Researcher: How does a binder grip a surface where arginines and lysines sit beside acidic residues and a small hydrophobic patch? That is the problem posed by this site on the 50S ribosomal protein L7ae-like protein from Eubacteriaceae.

The target sequence: MLKSFDANTIVVGTRQTVKMIKKDKVSRVYIAKDCDEPIQQRIANLCEEHGIEIEQVDTMEELGEAAGIERKTAAVAKLK

The starting nanobody: EVQLVESGGGLVQAGGSLRLSCAASGSTVSDDDVGWYRQAPGKQRVVVASIYGGSELHYSNSVKGRFTISRDNAKNTVYLQMNSLKPEDTAVYYCWLIDDDDDAYWGQGTQVTVSS

The two are predicted to dock like this:
Amino acid sequence: MLKSFDANTIVVGTRQTVKMIKKDKVSRVYIAKDCDEPIQQRIANLCEEHGIEIEQVDTMEELGEAAGIERKTAAVAKLK
Amino acid sequence: EVQLVESGGGLVQAGGSLRLSCAASGSTVSDDDVGWYRQAPGKQRVVVASIYGGSELHYSNSVKGRFTISRDNAKNTVYLQMNSLKPEDTAVYYCWLIDDDDDAYWGQGTQVTVSS
């Protein structure tokens, strides 16, 4: 279940999530169940490769709201 | 508004080649994630090839060595060169684009039919 994130502890969006995964700065990834297949596949593959736990969130709208932004998002990464 | 228009599909004999094109408008292909998925009759849509960010390429195992994804930034167009085509490559091929805001855009698809 998802409450609001502390904005200083996360990055928002697929591109920022991927960037931080590759820098080994991510402890957990949140991904929306309703995001498009290319995003799901990209994030799942990277997380498996880097040993990062993924948590599923029901919708992009819910994830965007929890991240404190005025739009939907497919992914949020919790930083180490 | 982002629009993607695929072209280049058609009927080809096994062993032949086709080049698919995906013309983008309303966004640029140079920095976005772009690629191709395909859907065979009665099956789920599956990945074919992707360009992530500026230059990271990915191919499904079923097309590696036969298909090449590329883009022409001046024409804002993504290509899929398909060589050594097999009947199992028969599908509707969809171009897709994911922008910086995680918005996904899909074309309407182009039919590729490979006869034996």

Modeller: Every structure and outcome here is computed, with no experimental check. Numbering runs sequentially along each chain, not by an antibody scheme.

At the start, the binder's Asp32, Asp33 and Asp100 form salt bridges with target Arg15, while its Glu56 pairs with target Lys22 and Arg42. Framework and CDR3 residues cover the target's stretch from Asp36 to Ile39. This design is our first running best.

Researcher: What does W96T do in CDR3?

Modeller: Predicted binding is reduced. The binder's Trp96 rests against target Pro38, and with threonine the model finds no reliable placement for the nanobody. Proline rings often stack well on aromatic faces, which threonine probably cannot replace. Trp96 stays.

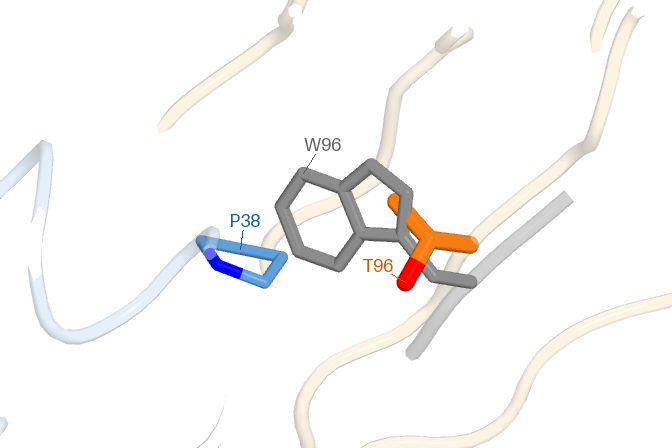
W96T beside target Pro38, with the old side chain in gray, the new one in orange and the target in blue. In every panel, a dashed line is a polar contact in that particular model; the discussion ignores those that don't recur across predictions.

Researcher: And G53Y+D101K, in CDR2 and CDR3?

Modeller: The predicted effect is large and positive, so this becomes the running best. Gly53 has no consistent partner, whereas Tyr53 lies against target Arg15. Asp101 forms a salt bridge with target Arg71, while Lys101 only grazes Arg71 and Lys72. Elsewhere, binder Asp102 gains contact with target Ile39, and Asp100 loses its salt bridge to Arg15. An aromatic ring against arginine is a plausible source of the gain, but this trial cannot separate the mutations.

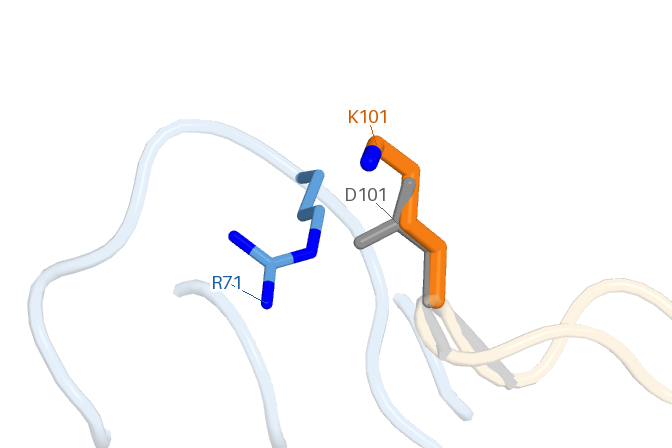
D101K with target Arg71.

Researcher: With both carried forward, how does I98V fare?

Modeller: It comes out ahead in the prediction and joins the running best. In CDR3, Ile98 touches target Pro38 and Ile39, while valine, one carbon smaller, keeps only Ile39. A lost contact does not itself explain an improvement, though the shorter side chain may let the surrounding surfaces settle together more easily.

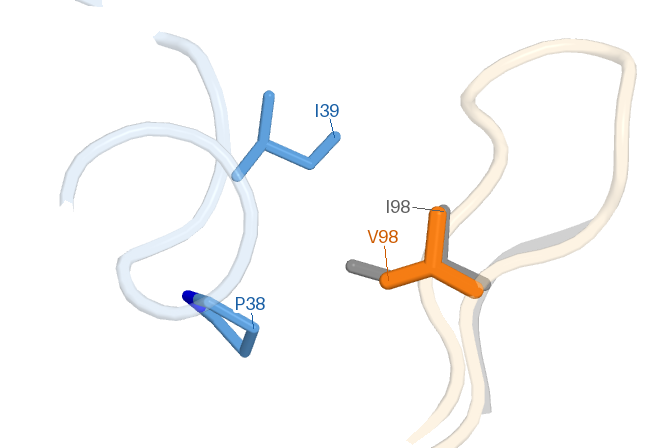
I98V next to target Pro38 and Ile39.

Researcher: What about V98L at the same position?

Modeller: That variant is predicted to bind far worse. Leucine keeps target Ile39 and also reaches Thr14, and binder Asp33 gains a salt bridge to target Arg42. However, target Glu37 loses its salt bridge with framework Arg45, along with its packing and backbone hydrogen bond with framework Tyr37. I infer that leucine's longer reach shifts the nanobody at the framework's expense. Val98 stays.

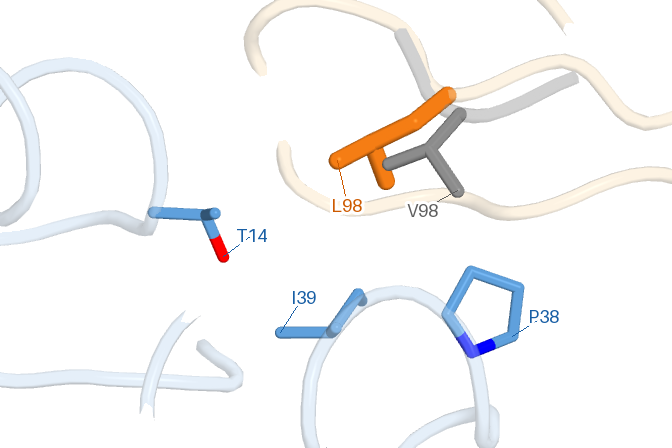
V98L among target Thr14, Pro38 and Ile39.

Researcher: And in combination, as V98L+K101F?

Modeller: Predicted binding is greatly reduced. Leu98 meets target Ile39 as valine does, and Phe101 preserves the packing and backbone hydrogen bond that Lys101 now makes with target Arg71. Binder Asp33 again pairs with Arg42, while binder Tyr37 leaves target Glu37 for a hydrogen bond to Gln41. Leucine alone is enough for a large loss, and phenylalanine does not rescue it.

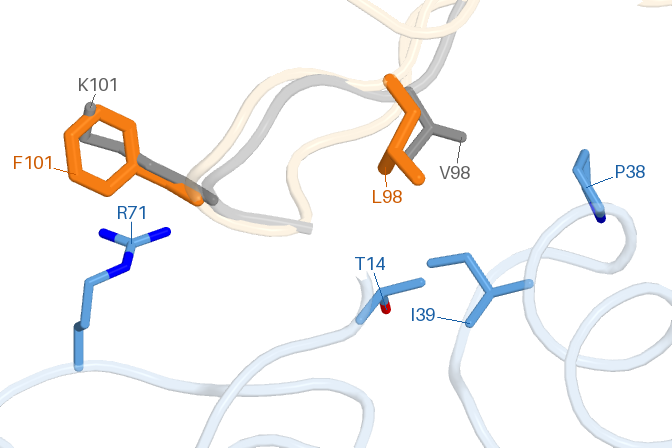
V98L+K101F with target Thr14, Pro38, Ile39 and Arg71.

Researcher: What happens with D103W, further along CDR3?

Modeller: The predicted effect is negative. Asp103 only brushes target Lys72, whereas tryptophan lies against it. The added contact does not account for the loss. Perhaps a negative charge near this basic loop is worth more than the extra packing, and Asp103 is retained.

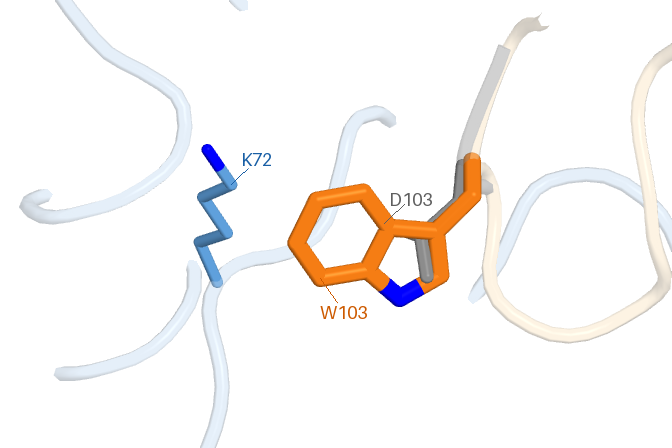
D103W beside target Lys72.

Researcher: How about D100L in the same loop?

Modeller: It comes out behind in the prediction. Asp100 makes marginal contact with target Arg15, and leucine makes a fuller one. Charges attract even without close contact, so removing the carboxylate may cost more than the hydrocarbon returns.

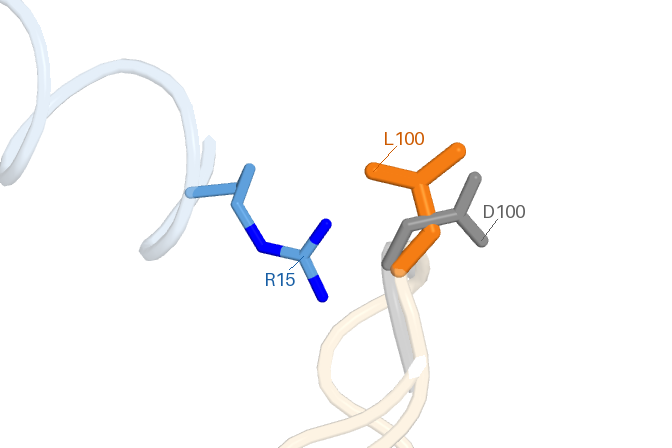
D100L beside target Arg15.

Researcher: What does the model make of K101Y?

Modeller: Predicted binding is essentially unchanged, and the running best keeps Lys101. Tyrosine still leans on target Arg71 but loses the backbone hydrogen bond, while binder Asp100 recovers its salt bridge to target Arg15. These changes may offset each other, and a positive charge at position 101 appears unnecessary.

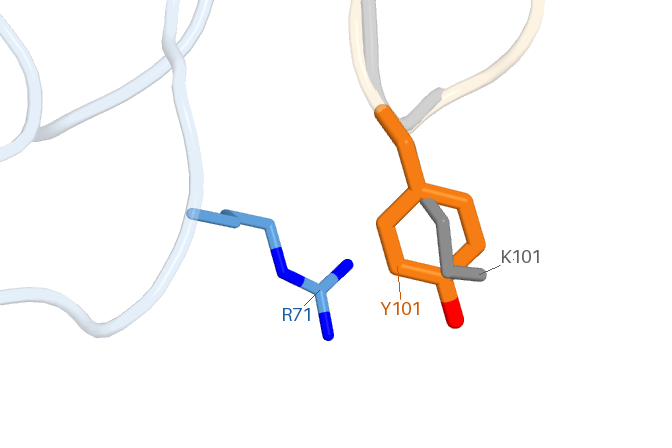
K101Y with target Arg71.

Researcher: Turning to CDR2, what is the effect of Y52L?

Modeller: The nanobody is much less likely to bind, by the model. Its Tyr52 lies against target Arg42, and with leucine the binding arrangement becomes uncertain. A flat aromatic ring can interact favorably with arginine's guanidinium group, so hydrophobicity alone may be a poor substitute.

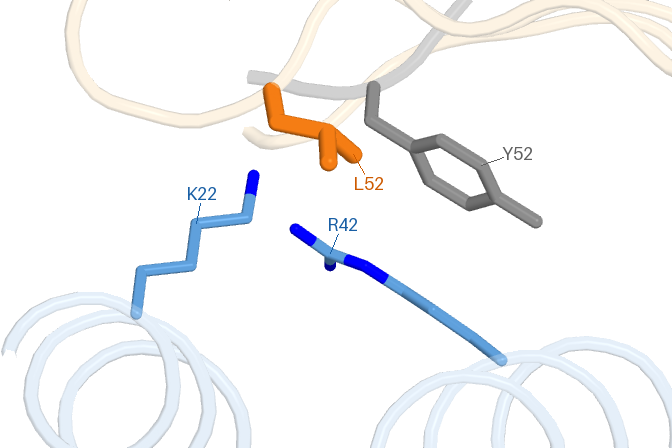
Y52L near target Lys22 and Arg42.

Researcher: And D102Y, back in CDR3?

Modeller: The predicted effect is strongly negative. Asp102 nestles among target Gly13, Thr14, Ile39 and Ala74. It hydrogen-bonds to the backbones of Thr14 and Ala74, with further bonds to Thr14 and Thr73. The tyrosine variant has no dependable docked position. Backbone amides and threonine hydroxyls suit a compact carboxylate, and a bulky ring probably can neither fit nor satisfy them.

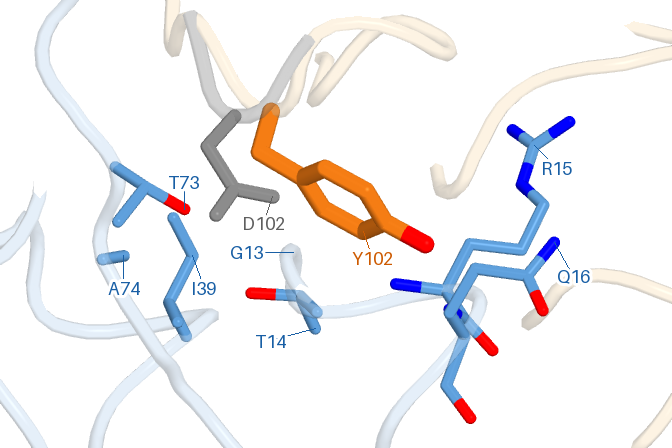
D102Y overlaid on the earlier design's pose, among target residues including Gly13, Thr14, Ile39, Thr73 and Ala74.

Researcher: How does D32E+Y52W compare, changing CDR1 and CDR2 together?

Modeller: It is predicted to bind worse than the running best. Glu32 keeps the salt bridge that aspartate makes to target Arg15, and Trp52 retains target Arg42 while adding Pro38. Binder Asp33 also pairs with Arg15, and framework Tyr37 and Val47 gain contacts with target Gln41. These additions do not explain the decline, and neither mutation can be blamed alone.

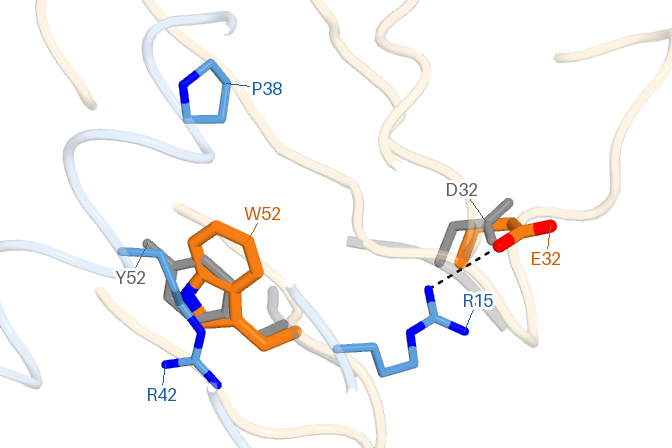
D32E+Y52W with target Arg15, Pro38 and Arg42.

Researcher: What about Y52E+D99Q?

Modeller: That pair falls far behind in the prediction. It removes the ring against target Arg42 and the charge of CDR3 Asp99, which only skims target Arg15. The model cannot settle on a complex, so there is no evidence that Glu52 pairs with Arg42. Losing the ring is a reasonable suspect given Y52L, although D99Q may contribute.

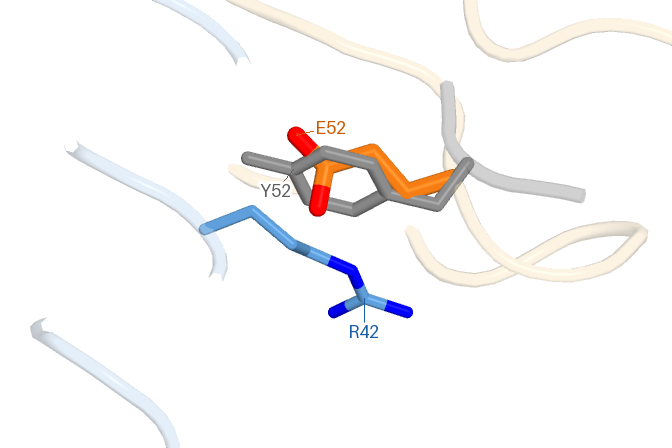
Y52E overlaid on the earlier design's pose, beside target Arg42.

Researcher: What comes of D100Q+D102M?

Modeller: Predicted binding is sharply reduced. Asp100 has only a light contact with target Arg15, but Asp102 holds the hydrogen bonds to target Thr14, Thr73 and Ala74. No trustworthy interface emerges for the variant. Methionine cannot reproduce that polar network, which would agree with D102Y, though the mutations are not isolated here.

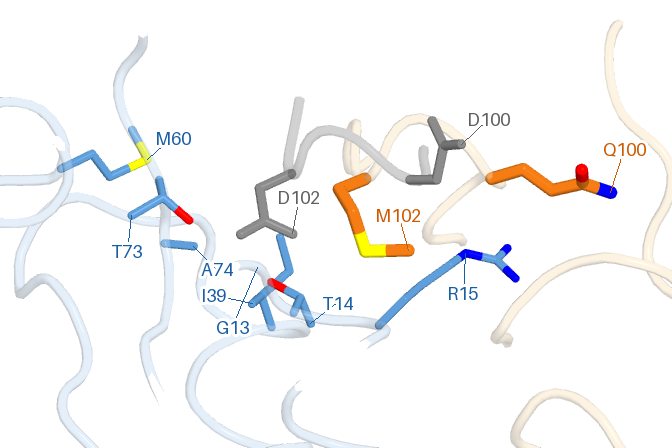
D100Q+D102M with target residues including Thr14, Arg15, Met60, Thr73 and Ala74.

Researcher: And Y53D on its own?

Modeller: It is predicted to bind far worse. Tyr53 rests on target Arg15, whereas aspartate forms salt bridges with target Lys22 and Arg42. Framework Tyr37 and Val47 also pick up target Gln41. Binder Glu56 already serves Lys22 and Arg42, so another acid may add little while the ring against Arg15 is lost. This supports a role for Tyr53 in the earlier paired gain, and it stays.

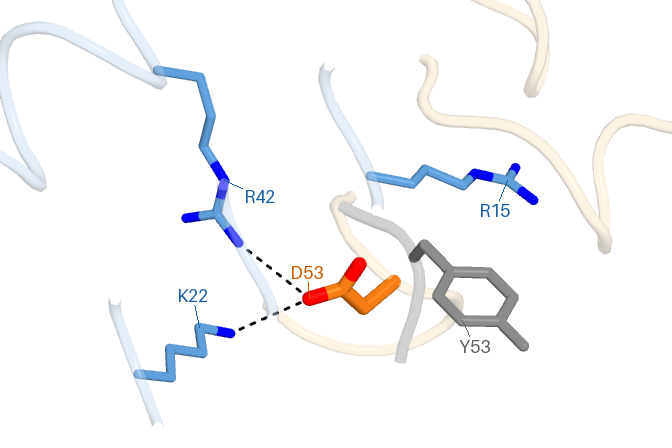
Y53D among target Arg15, Lys22 and Arg42.

Researcher: Where does Y52Q+W96L land?

Modeller: Far behind in the prediction. The binder gives up its rings against target Arg42 and Pro38, and its placement becomes too uncertain to describe new contacts. That fits the single substitutions at these positions, without showing how the loss divides between them.

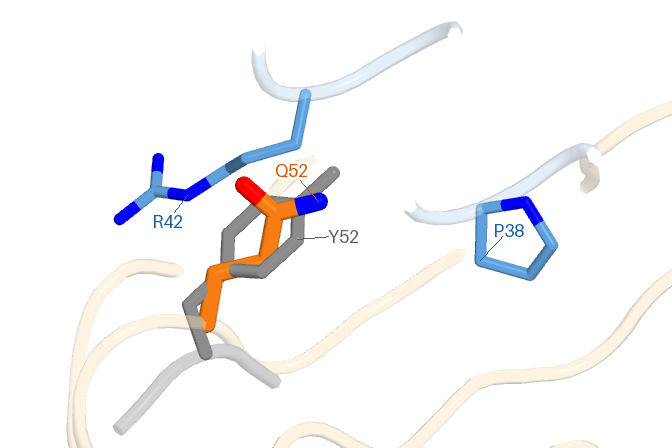
Y52Q overlaid on the earlier design's pose, with target Pro38 and Arg42.

Researcher: What happens when neighbors change together, in Y52D+Y53W?

Modeller: By the model, this variant is much less likely to bind. The two tyrosines contact target Arg42 and Arg15 respectively, and their replacements yield no credible binding geometry. Keeping an aromatic residue at position 53 is apparently insufficient, though tryptophan's own effect is unknown. Both tyrosines remain.

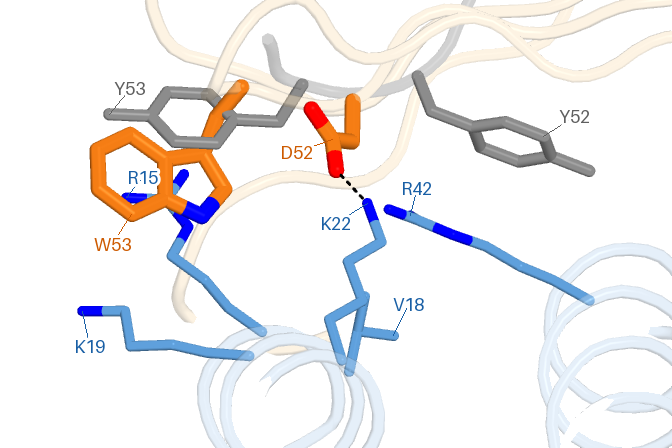
Y52D+Y53W with target Arg15, Val18, Lys19, Lys22 and Arg42.

Researcher: What does D32N do in CDR1?

Modeller: Predicted binding is improved, making this the running best. Asp32 forms a salt bridge with target Arg15, while the similarly sized but neutral asparagine hardly reaches it. The contacts do not explain the gain. One possibility is that, with binder Asp31 and Asp33 on either side, removing a charge eases repulsion within the loop.

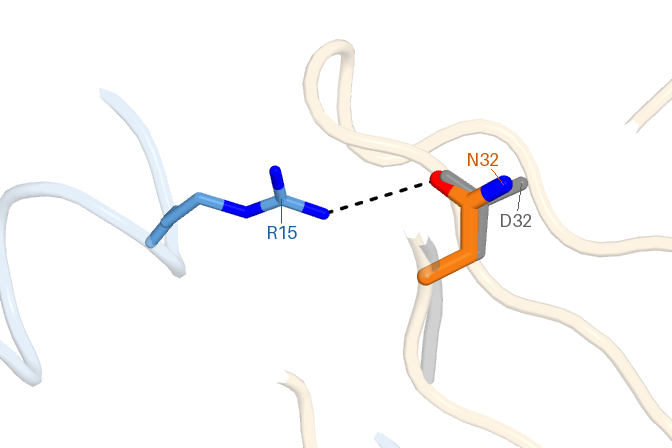
D32N beside target Arg15.

Researcher: With Asn32 in place, how does H58D fare?

Modeller: Predicted binding is about the same. This CDR2 position sits at the edge of the interface, where both histidine and aspartate make only glancing contact with target Asn45. That probably explains the indifference, and His58 is kept.

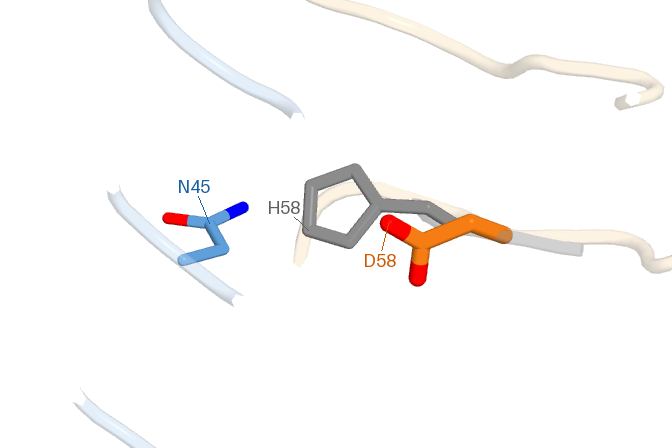
H58D near target Asn45.

Researcher: Which design ranks highest overall?

Modeller: The one carrying D32N+G53Y+I98V+D101K. It is predicted to bind far better than the start, with a confidently modelled interface.

Its sequence: EVQLVESGGGLVQAGGSLRLSCAASGSTVSDNDVGWYRQAPGKQRVVVASIYYGSELHYSNSVKGRFTISRDNAKNTVYLQMNSLKPEDTAVYYCWLVDDKDDAYWGQGTQVTVSS

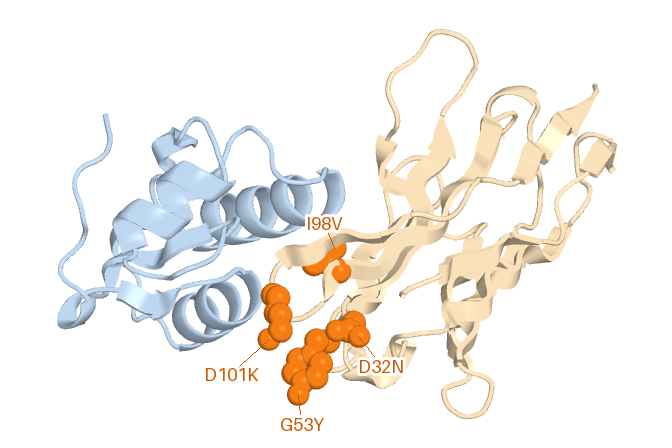
The whole final complex, with the target in pale blue, the binder in pale orange and the side chains that differ from the start as orange spheres.

Researcher: So what does this target want from a binder?

Modeller: The predictions favor aspartate at binder position 102, hydrogen-bonded to target Thr14, Thr73 and Ala74. They also favor aromatic faces: Tyr52 against target Arg42, Tyr53 against Arg15 and Trp96 against Pro38. Position 98 does best with a small valine beside target Ile39, and position 32 with neutral asparagine. Position 101 accepts lysine or tyrosine, and position 58 histidine or aspartate.

Around these, the modelled interface uses binder Tyr37 and Arg45 at target Glu37, Trp106 at target Asp36 and Pro38, and Glu56 at target Lys22 and Arg42, although no trial varies them.

The predictions argue against removing the rings at 52, 53 or 96, replacing Asp102, placing leucine at 98, or trading Asp100 or Asp103 for large hydrophobic residues. They also caution against answering every basic residue with an acid, since a well-placed ring on this surface can outrank new salt bridges.